# Substitutions in a minibinder against an ATP synthase delta/epsilon domain

The target is the beta-sandwich domain of the ATP synthase delta/epsilon chain from Eubacterium pyruvativorans: MAQKVKLEIMTPRELLYRDEVDSVSVKTVSGSEGFMAGHTWALKLLPEQGGVTIRNGKNTRKARLRGGCLYVRDDIIILCDEAEWVS

The starting design is a helical minibinder of 76 residues: MSKSSRKLAKKLLKKAEKFLEDPLANEMSDEMIEVIDDMIDLIRELLEEGPTDESVETIRDMIRLITLLFKKVESN

A model of the two together, with the target as the first chain:
């Protein structure tokens, strides 16, 4: 029953990821936070060595992020310097 | 909302709107430009709702982030 939300991960020069997903969890300085469709707008600075977990159906993908920031409006946007897939 | 807070918010919006006039914007991806444009739209929306101390701080944070993005492109 989950609504999908669009997630984009990008650097200033390049789009790294775009898909509609069930939820996104990011590692913040205070722990993990989850985001999904209907979340109010947010702007959060992520740790210099951060991570994202993407859930879509039964699939889970994880990436390490360097220099990240999370920007949420209707879509979820992750701005970073680098992202490296780990699963 | 005080007149001085409203003046500050308008000044911040003008600063935000000028980012896309910087020639370095031409080195950014189309997707990043769309995000920056959307951030500027959010700044406008926050101003139209009436600036508060909290929303002004958010606007300052957004401008700081956009400035950093341009600096990252500049240092390539």
């Amino acid at each position: 029953m989950a609504q999908k939300v669009k997630l984009e991960i990008m650097t200033p020069r390049e789009l790294l990821y775009r898909d509609e997903v069930d939820s996104v969890s990011v590692k913040t300085v205070s722990g993990s936070e989850g985001f999904m469709a209907g979340h109010t707008w947010a702007l959060k600075l992520l740790p210099e060595q951060g991570g994202v977990t993407i859930r879509n159906g039964k699939n889970t993908r994880k990436a390490r992020l360097r220099g990240g920031c999370l920007y949420v409006r209707d879509d979820i946007i992750i701005l970073c310097d680098e992202a490296e897939w780990v699963s | 909302m005080s007149k001085s807070s409203r003046k500050l918010a308008k000044k911040l919006l003008k600063k935000a709107e000028k980012f896309l006039e910087d020639p370095l914007a031409n080195e950014m991806s189309d997707e990043m430009i769309e995000v920056i444009d959307d951030m500027i739209d959010l700044i406008r929306e926050l101003l139209e709702e009436g600036p508060t101390d909290e929303s002004v701080e958010t606007i300052r944070d957004m401008i700081r982030l956009i400035t950093l993005l341009f600096k990252k492109v500049e240092s390539n």

The site is a sheet surface where the target's Met10, Tyr71, Ile77 and Leu79 offer nonpolar contact, bordered by loops carrying Pro12, Arg13, Trp41 and Arg73. The binder meets it mainly through its third helix (including positions 31–45) and its fourth (including 58–73).

All structures and binding effects here are computed, and none has been measured. Each trial modifies the best design so far and is compared with it; substitutions are carried forward only where stated.

## Trial 1: Met32Ala, Asp38Asn, Glu45Lys

This variant is expected to be a much weaker binder, and it has no reliable pose. Beforehand, the binder's Met32 rests on target Met10, Pro12 and Leu79, while its Asp38 and Glu45 form salt bridges with target Arg73. Removing both acids and introducing a positive charge near that arginine may be costly.

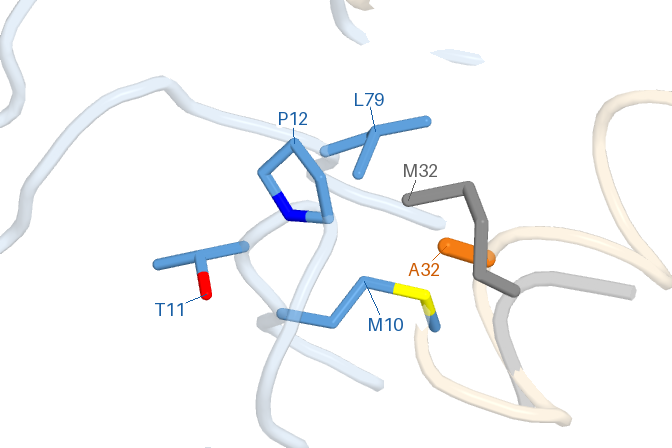
Met32Ala near target Met10, Pro12 and Leu79, with the old side chain gray, the new one orange and target residues blue. Here and below, any dashes link polar atoms that lie close in one sampled model; some don't hold up in repeat predictions, and the text doesn't count them.

## Trial 2: Ser29Asn

The substitution is expected to reduce affinity. Asparagine keeps this binder loop's backbone hydrogen bond with target Pro12 and adds bonds to the backbone of Thr11 and Pro12. The contacts do not explain the loss, a reminder that extra hydrogen bonds need not help.

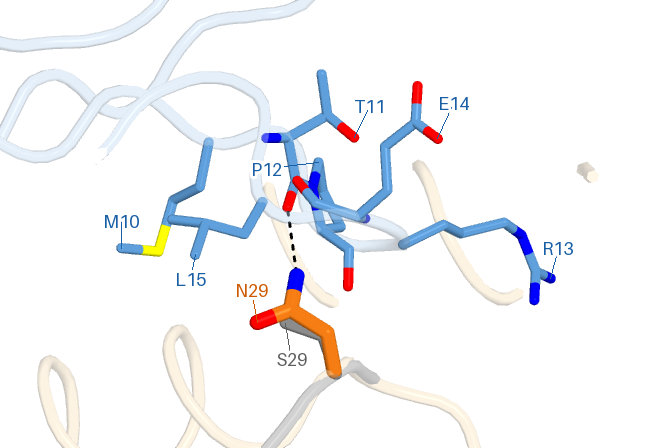
Ser29Asn beside target Thr11, Pro12, Arg13 and Glu14.

## Trial 3: Asn76Gln

Predicted affinity is essentially unchanged. Either amide at the binder's C-terminus only grazes target Arg13.

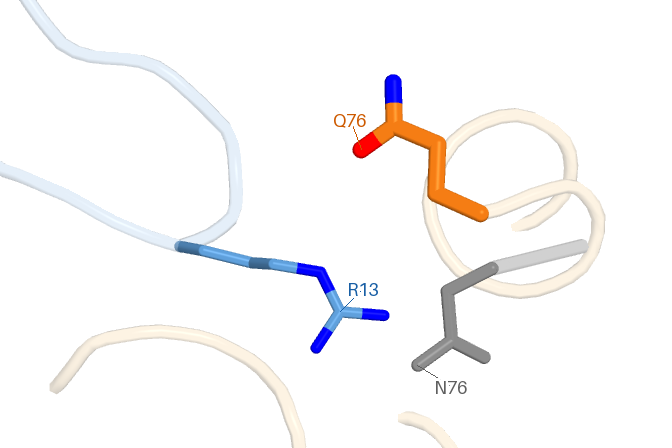
Asn76Gln near target Arg13.

## Trial 4: Glu31Gln, Val35Phe, Glu45Leu, Leu46Phe

Together these are expected to reduce affinity sharply, and the binder cannot be placed with confidence. They remove the acids that pair with target Arg18 and Arg73. Phenylalanine may also be too bulky where binder Val35 fits against target Met10, Tyr71 and Ile77.

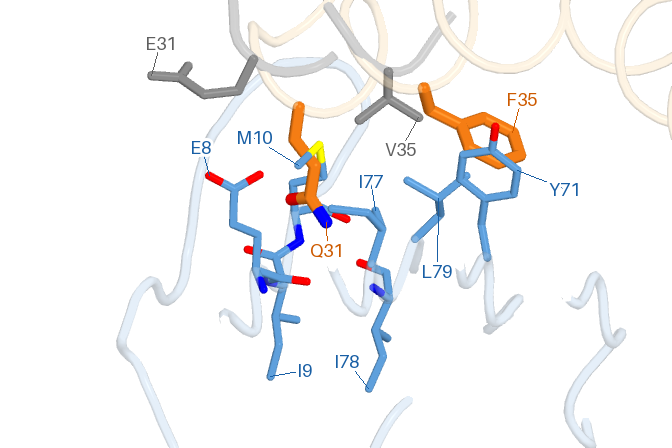
Glu31Gln and Val35Phe, laid onto the earlier pose, near target Met10, Tyr71 and Ile77.

## Trial 5: Leu69Ala

This single substitution is expected to enhance affinity, and it is carried forward. In the binder's fourth helix, leucine only brushes target Pro12 and Leu79, whereas alanine sits against Pro12. Binder Val73 stops packing on that proline, but Asp38 and Leu42 now pack against target Tyr71, and Leu46 against target Trp41. The smaller side chain may let the helices settle more snugly.

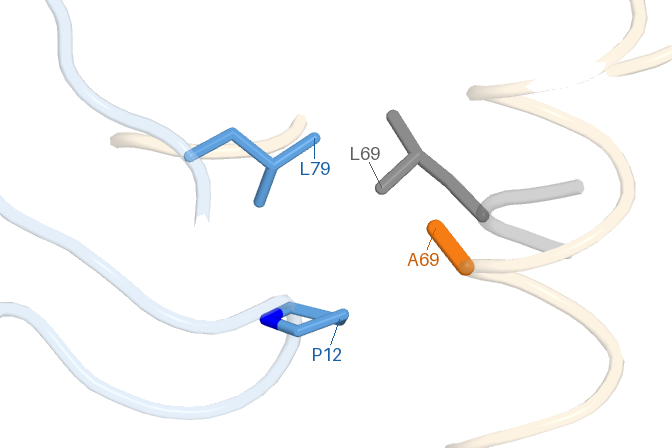
Leu69Ala beside target Pro12 and Leu79.

## Trial 6: Leu42Asp, Thr58Asp, Leu65Val, Ala69Leu

The variant is expected to bind about as well as the best design so far. Binder Asp42 trades packing on target Trp41 and Tyr71 for hydrogen bonds to both, and forms a salt bridge with target Arg73. Meanwhile, binder Asp38 loses its hold on Tyr71, and Val65 keeps only target Cys69 from leucine's broader patch. Gains and losses may cancel.

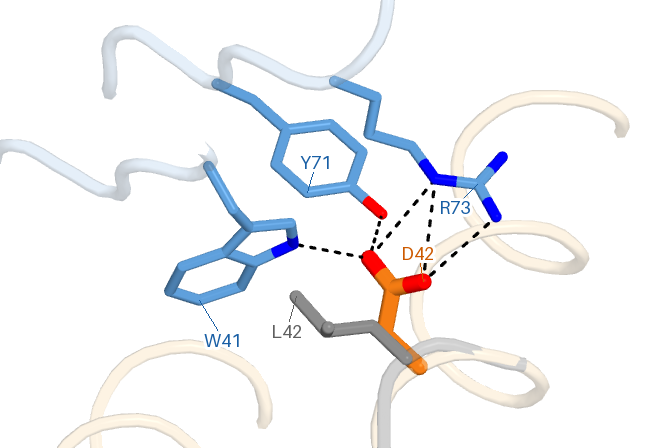
Leu42Asp among target Trp41, Tyr71 and Arg73.

## Trial 7: Glu27Tyr, Met28Phe, Thr58Trp

A far weaker binder is expected, with no dependable pose. Tyrosine cannot replace binder Glu27's salt bridge with target Arg13, and tryptophan may crowd target Trp41 and Leu43, where the small threonine lies.

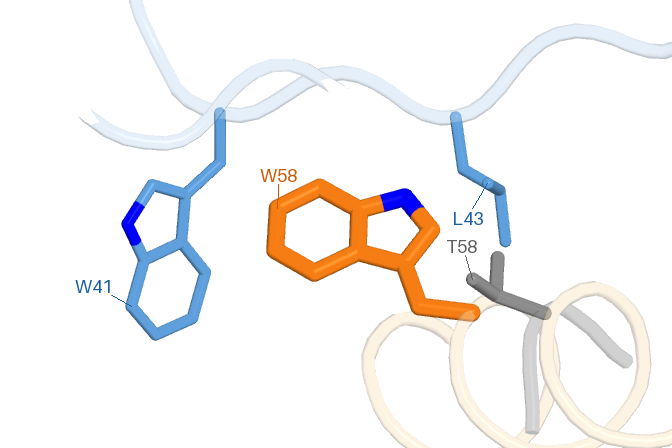
Thr58Trp beside target Trp41 and Leu43.

## Trial 8: Leu42Asp

Alone, this substitution is expected to reduce affinity greatly. The aspartate bonds to target Tyr71 and Arg73 but, unlike in trial 6, not to Trp41. Binder Asp38 again loses its contacts with Tyr71. The new polar bonds apparently fail to repay the lost packing and hydrogen bonding in this setting.

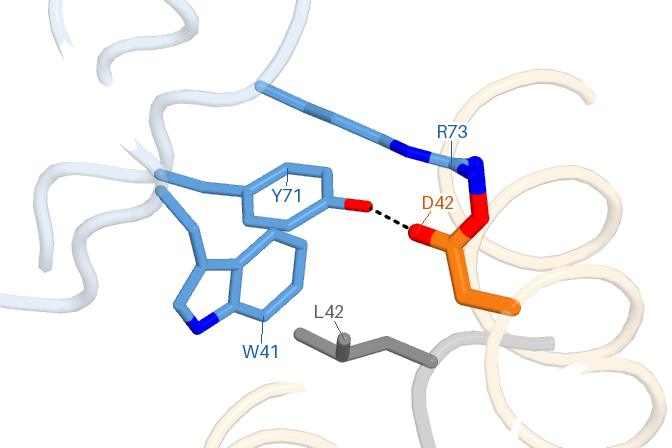
Leu42Asp with target Trp41, Tyr71 and Arg73.

## Trial 9: Glu27Leu, Met32Ser, Leu65Pro

Expected affinity falls steeply, and no trustworthy pose emerges. The salt bridge to target Arg13 and methionine's nonpolar bulk are both removed. Proline, lacking a backbone NH, may also distort the helix where binder Leu65 covers target Leu43, Leu45, Gly68 and Cys69.

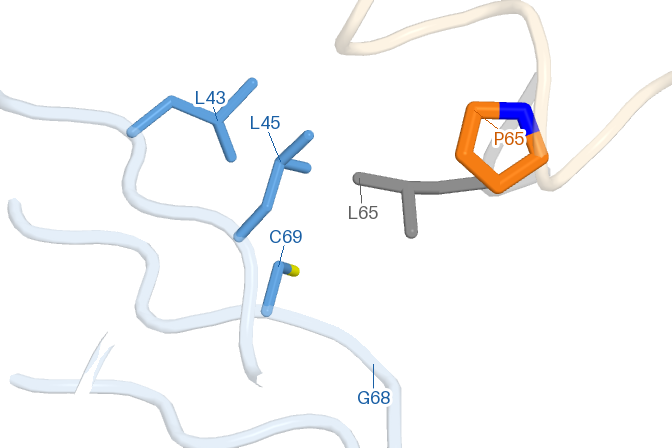
Leu65Pro, laid onto the earlier pose, near target Leu43, Leu45, Gly68 and Cys69.

## Trial 10: Asp38Asn, Thr58Asp, Asn76Gln

This combination is expected to be a much weaker binder. Binder Asp38 engages target Tyr71 and Arg73, but its replacement makes no lasting contact. Nearby, binder Met32, Val35 and Met39 lose packing, suggesting that the third helix loosens. Binder Asp58 also gives up target Leu43, while Gln76 gains a hydrogen bond to target Arg13.

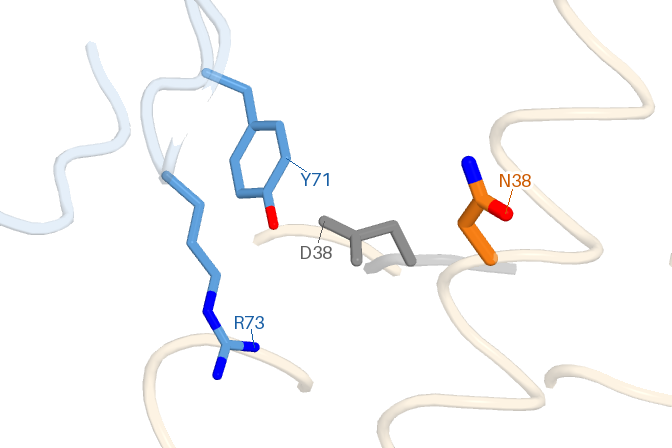
Asp38Asn near target Tyr71 and Arg73.

## Trial 11: Met39Leu, Thr58Ile, Ala69Leu

These substitutions are expected to reduce affinity severely, leaving the pose uncertain. They reverse trial 5 and alter side chains resting on target Tyr71, Trp41 and Leu43. All the new residues are nonpolar, so poor shape is a plausible cause.

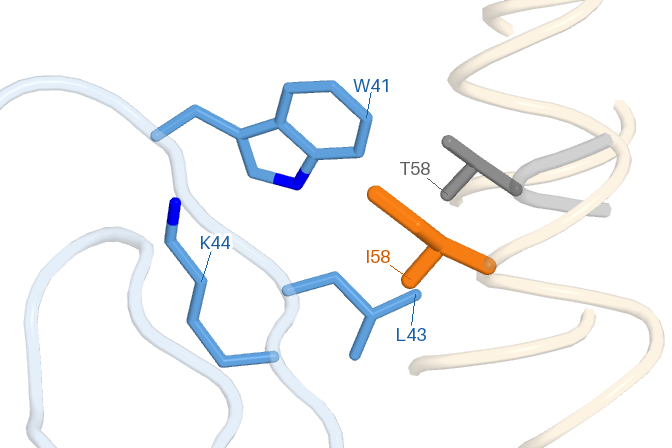
Thr58Ile near target Trp41, Leu43 and Lys44.

## Trial 12: Asp38Asn, Leu42Asp, Leu68Arg

This variant is expected to be a stronger binder, and it becomes the best design so far. Where binder Leu68 has no stable contact, arginine forms salt bridges with target Glu48 and Asp81. Binder Asp42 hydrogen-bonds to target Trp41 and Tyr71 and pairs with target Arg73, which loses its salt bridges to binder positions 38 and 45. Binder Asn38 stays against Tyr71 and Arg73.

Moving the negative charge one helical turn may suit this site, but the new arginine could equally account for the gain.

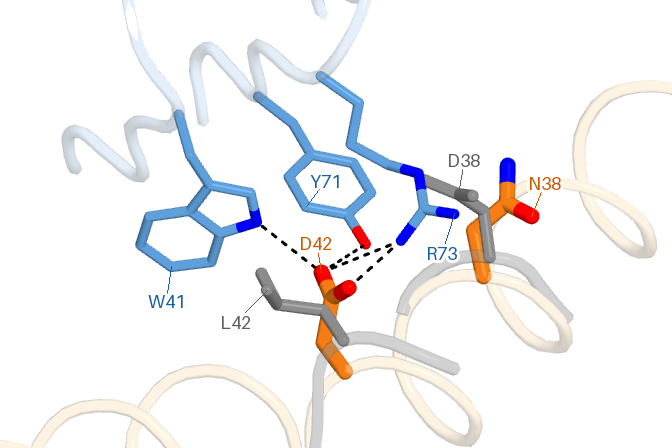
Asp38Asn and Leu42Asp beside target Trp41, Tyr71 and Arg73.

## Trial 13: Glu27Phe, Ser29Tyr, Glu31Asp, Lys72Arg

A weaker binder is expected. Binder Tyr29 spreads over target Met10, Arg13, Glu14 and Leu15, but Phe27 forfeits the salt bridge with Arg13. Binder Asp31 keeps its pairing with target Arg18 yet approaches target Glu8, and binder Arg72 lies near target Arg66. The lost bridge and these like charges may outweigh the added packing.

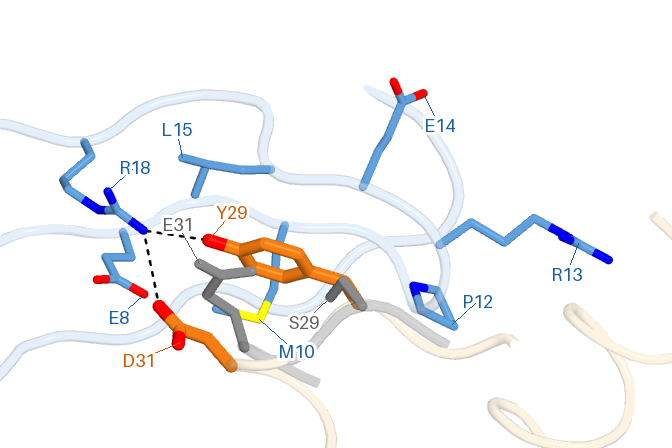
Ser29Tyr and Glu31Asp near target Glu8, Met10, Arg13, Leu15 and Arg18.

## Trial 14: Met28Trp, Ser29Glu, Glu31Leu, Val73Lys

The set is expected to reduce affinity substantially. The binder adopts a different pose, with positions 28, 29 and 31 out of steady contact and Lys73 against target Trp41 and Leu43. The former links to target Pro12, Arg13 and Arg18 probably help orient the helices.

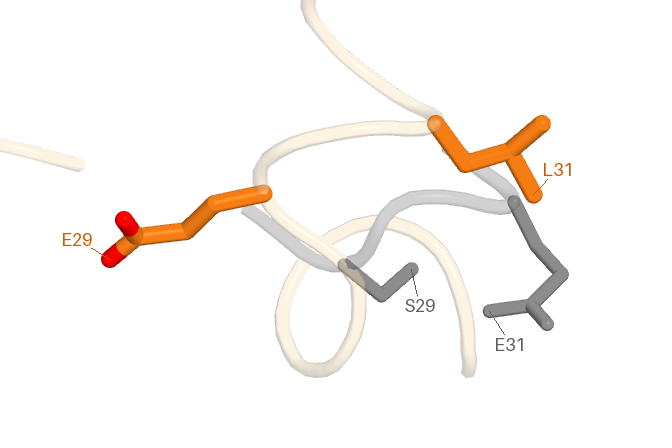
Glu31Leu and Ser29Glu, with the old binder laid onto the new pose and no target residue close enough to draw.

## Trial 15: Met32Trp, Asn38Gln, Thr58Tyr, Met62Phe

With every side chain enlarged, this is expected to be a far weaker binder. Binder Trp32 reaches target Met10 and Thr11 but leaves Leu79. Binder Gln38 loses target Arg73, and Phe62 loses target Trp41 and hardly reaches Leu43. The salt bridge to target Arg18 also disappears, suggesting that the bulk disturbs the fit.

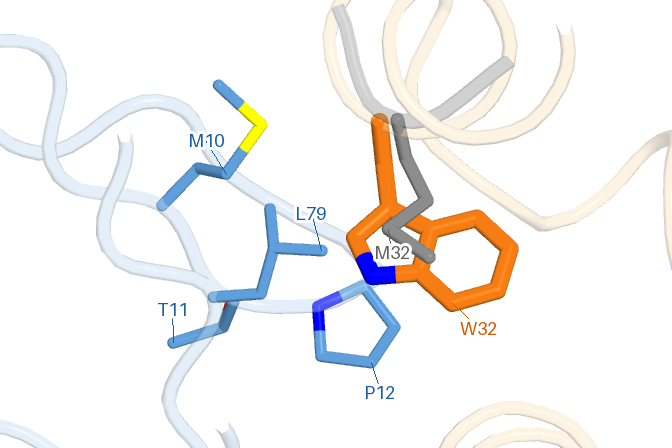
Met32Trp near target Met10, Thr11, Pro12 and Leu79.

## Trial 16: Glu27Lys, Thr58Glu, Arg68Leu, Val73Ile

These changes are expected to reduce affinity. The pose shifts, and binder Lys27 brings a positive charge near target Arg13. Binder Leu68 exchanges the salt bridges with target Glu48 and Asp81 for packing on Gly68, Cys69 and Leu79. Binder Glu58 gains a bridge to target Arg73 and Ile73 reaches target Pro12, apparently without making up the difference.

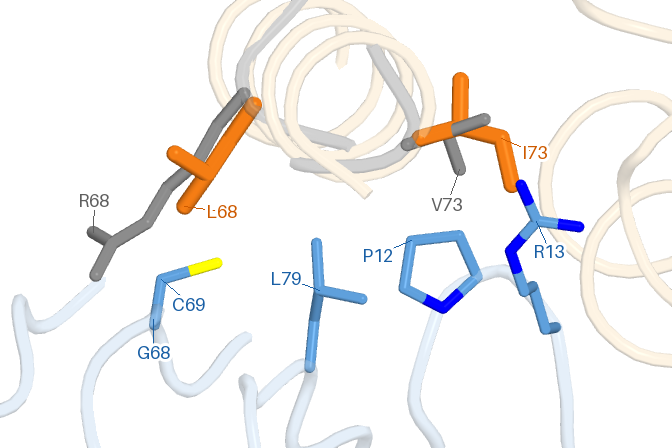
Arg68Leu and Val73Ile, with the old binder laid onto the new pose, near target Pro12, Arg13, Gly68, Cys69 and Leu79.

## Trial 17: Met32Ala, Met39Phe, Leu65Ile, Asn76Gln

The combination is expected to enhance affinity, and it is kept. Binder Phe39 spans target Tyr71 and Leu43, extending methionine's nonpolar contact, while Ile65 retains target Leu43, Leu45 and Cys69. Binder Ala32 keeps target Pro12 but releases Leu79, and Gln76 hydrogen-bonds to target Arg13. Binder Asn38 loses its backbone hydrogen bonds. Shrinking one side chain while enlarging another may improve the fit, though no single substitution can be credited.

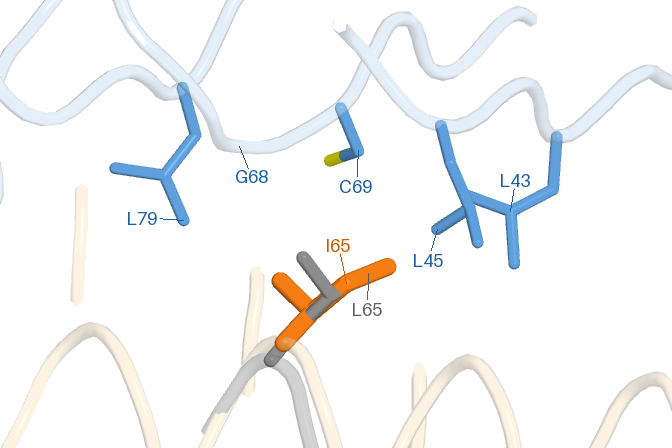
Leu65Ile among target Leu43, Leu45, Gly68, Cys69 and Leu79.

## The resulting design

The best design overall combines the substitutions of trials 5, 12 and 17. It has a confidently modelled interface and is expected to be a much stronger binder than the starting design.

Its sequence is: MSKSSRKLAKKLLKKAEKFLEDPLANEMSDEAIEVIDNFIDDIRELLEEGPTDESVETIRDMIRIITRAFKKVESQ

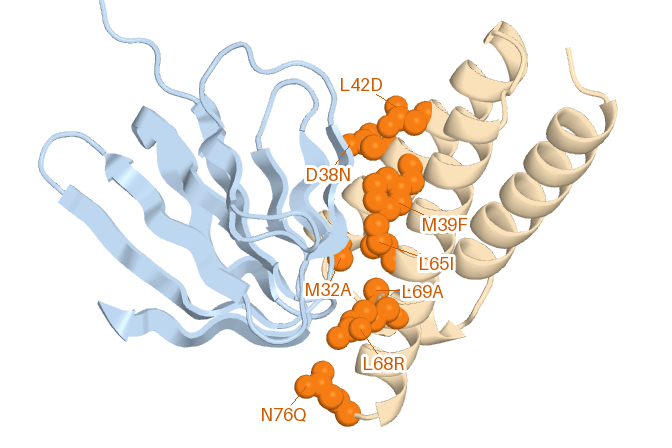
The whole final complex, with the target pale blue, the binder pale orange and side chains that differ from the start as orange spheres.

## What this target wants from a binder

The predictions favor a closely fitted nonpolar center. Binder Val35, Phe39, Met62 and Ile65 cover target Met10, Tyr71, Trp41, Leu43, Leu45 and Cys69. Near target Pro12, small residues fit: alanine at binder position 69 is the only isolated gain, and alanine at 32 works in combination.

Around this center, they favor complementary charges: binder Glu27 for target Arg13, Glu31 for Arg18, Arg68 for Glu48 and Asp81, and Lys72 for Glu82. Target Arg73 has an acidic partner in every design kept, ultimately binder Asp42, which is favored alongside Asn38 and Arg68 but not alone. Binder Ser29, Val73 and Gln76 hold the target's Pro12–Arg13 loop through hydrogen bonds.

The predictions argue against enlarging binder Ser29. With less certainty, because these changes come in groups, they also disfavor removing the acids at 27 and 31, placing aromatics at 32, 35, 58 or 62, and putting proline in the fourth helix.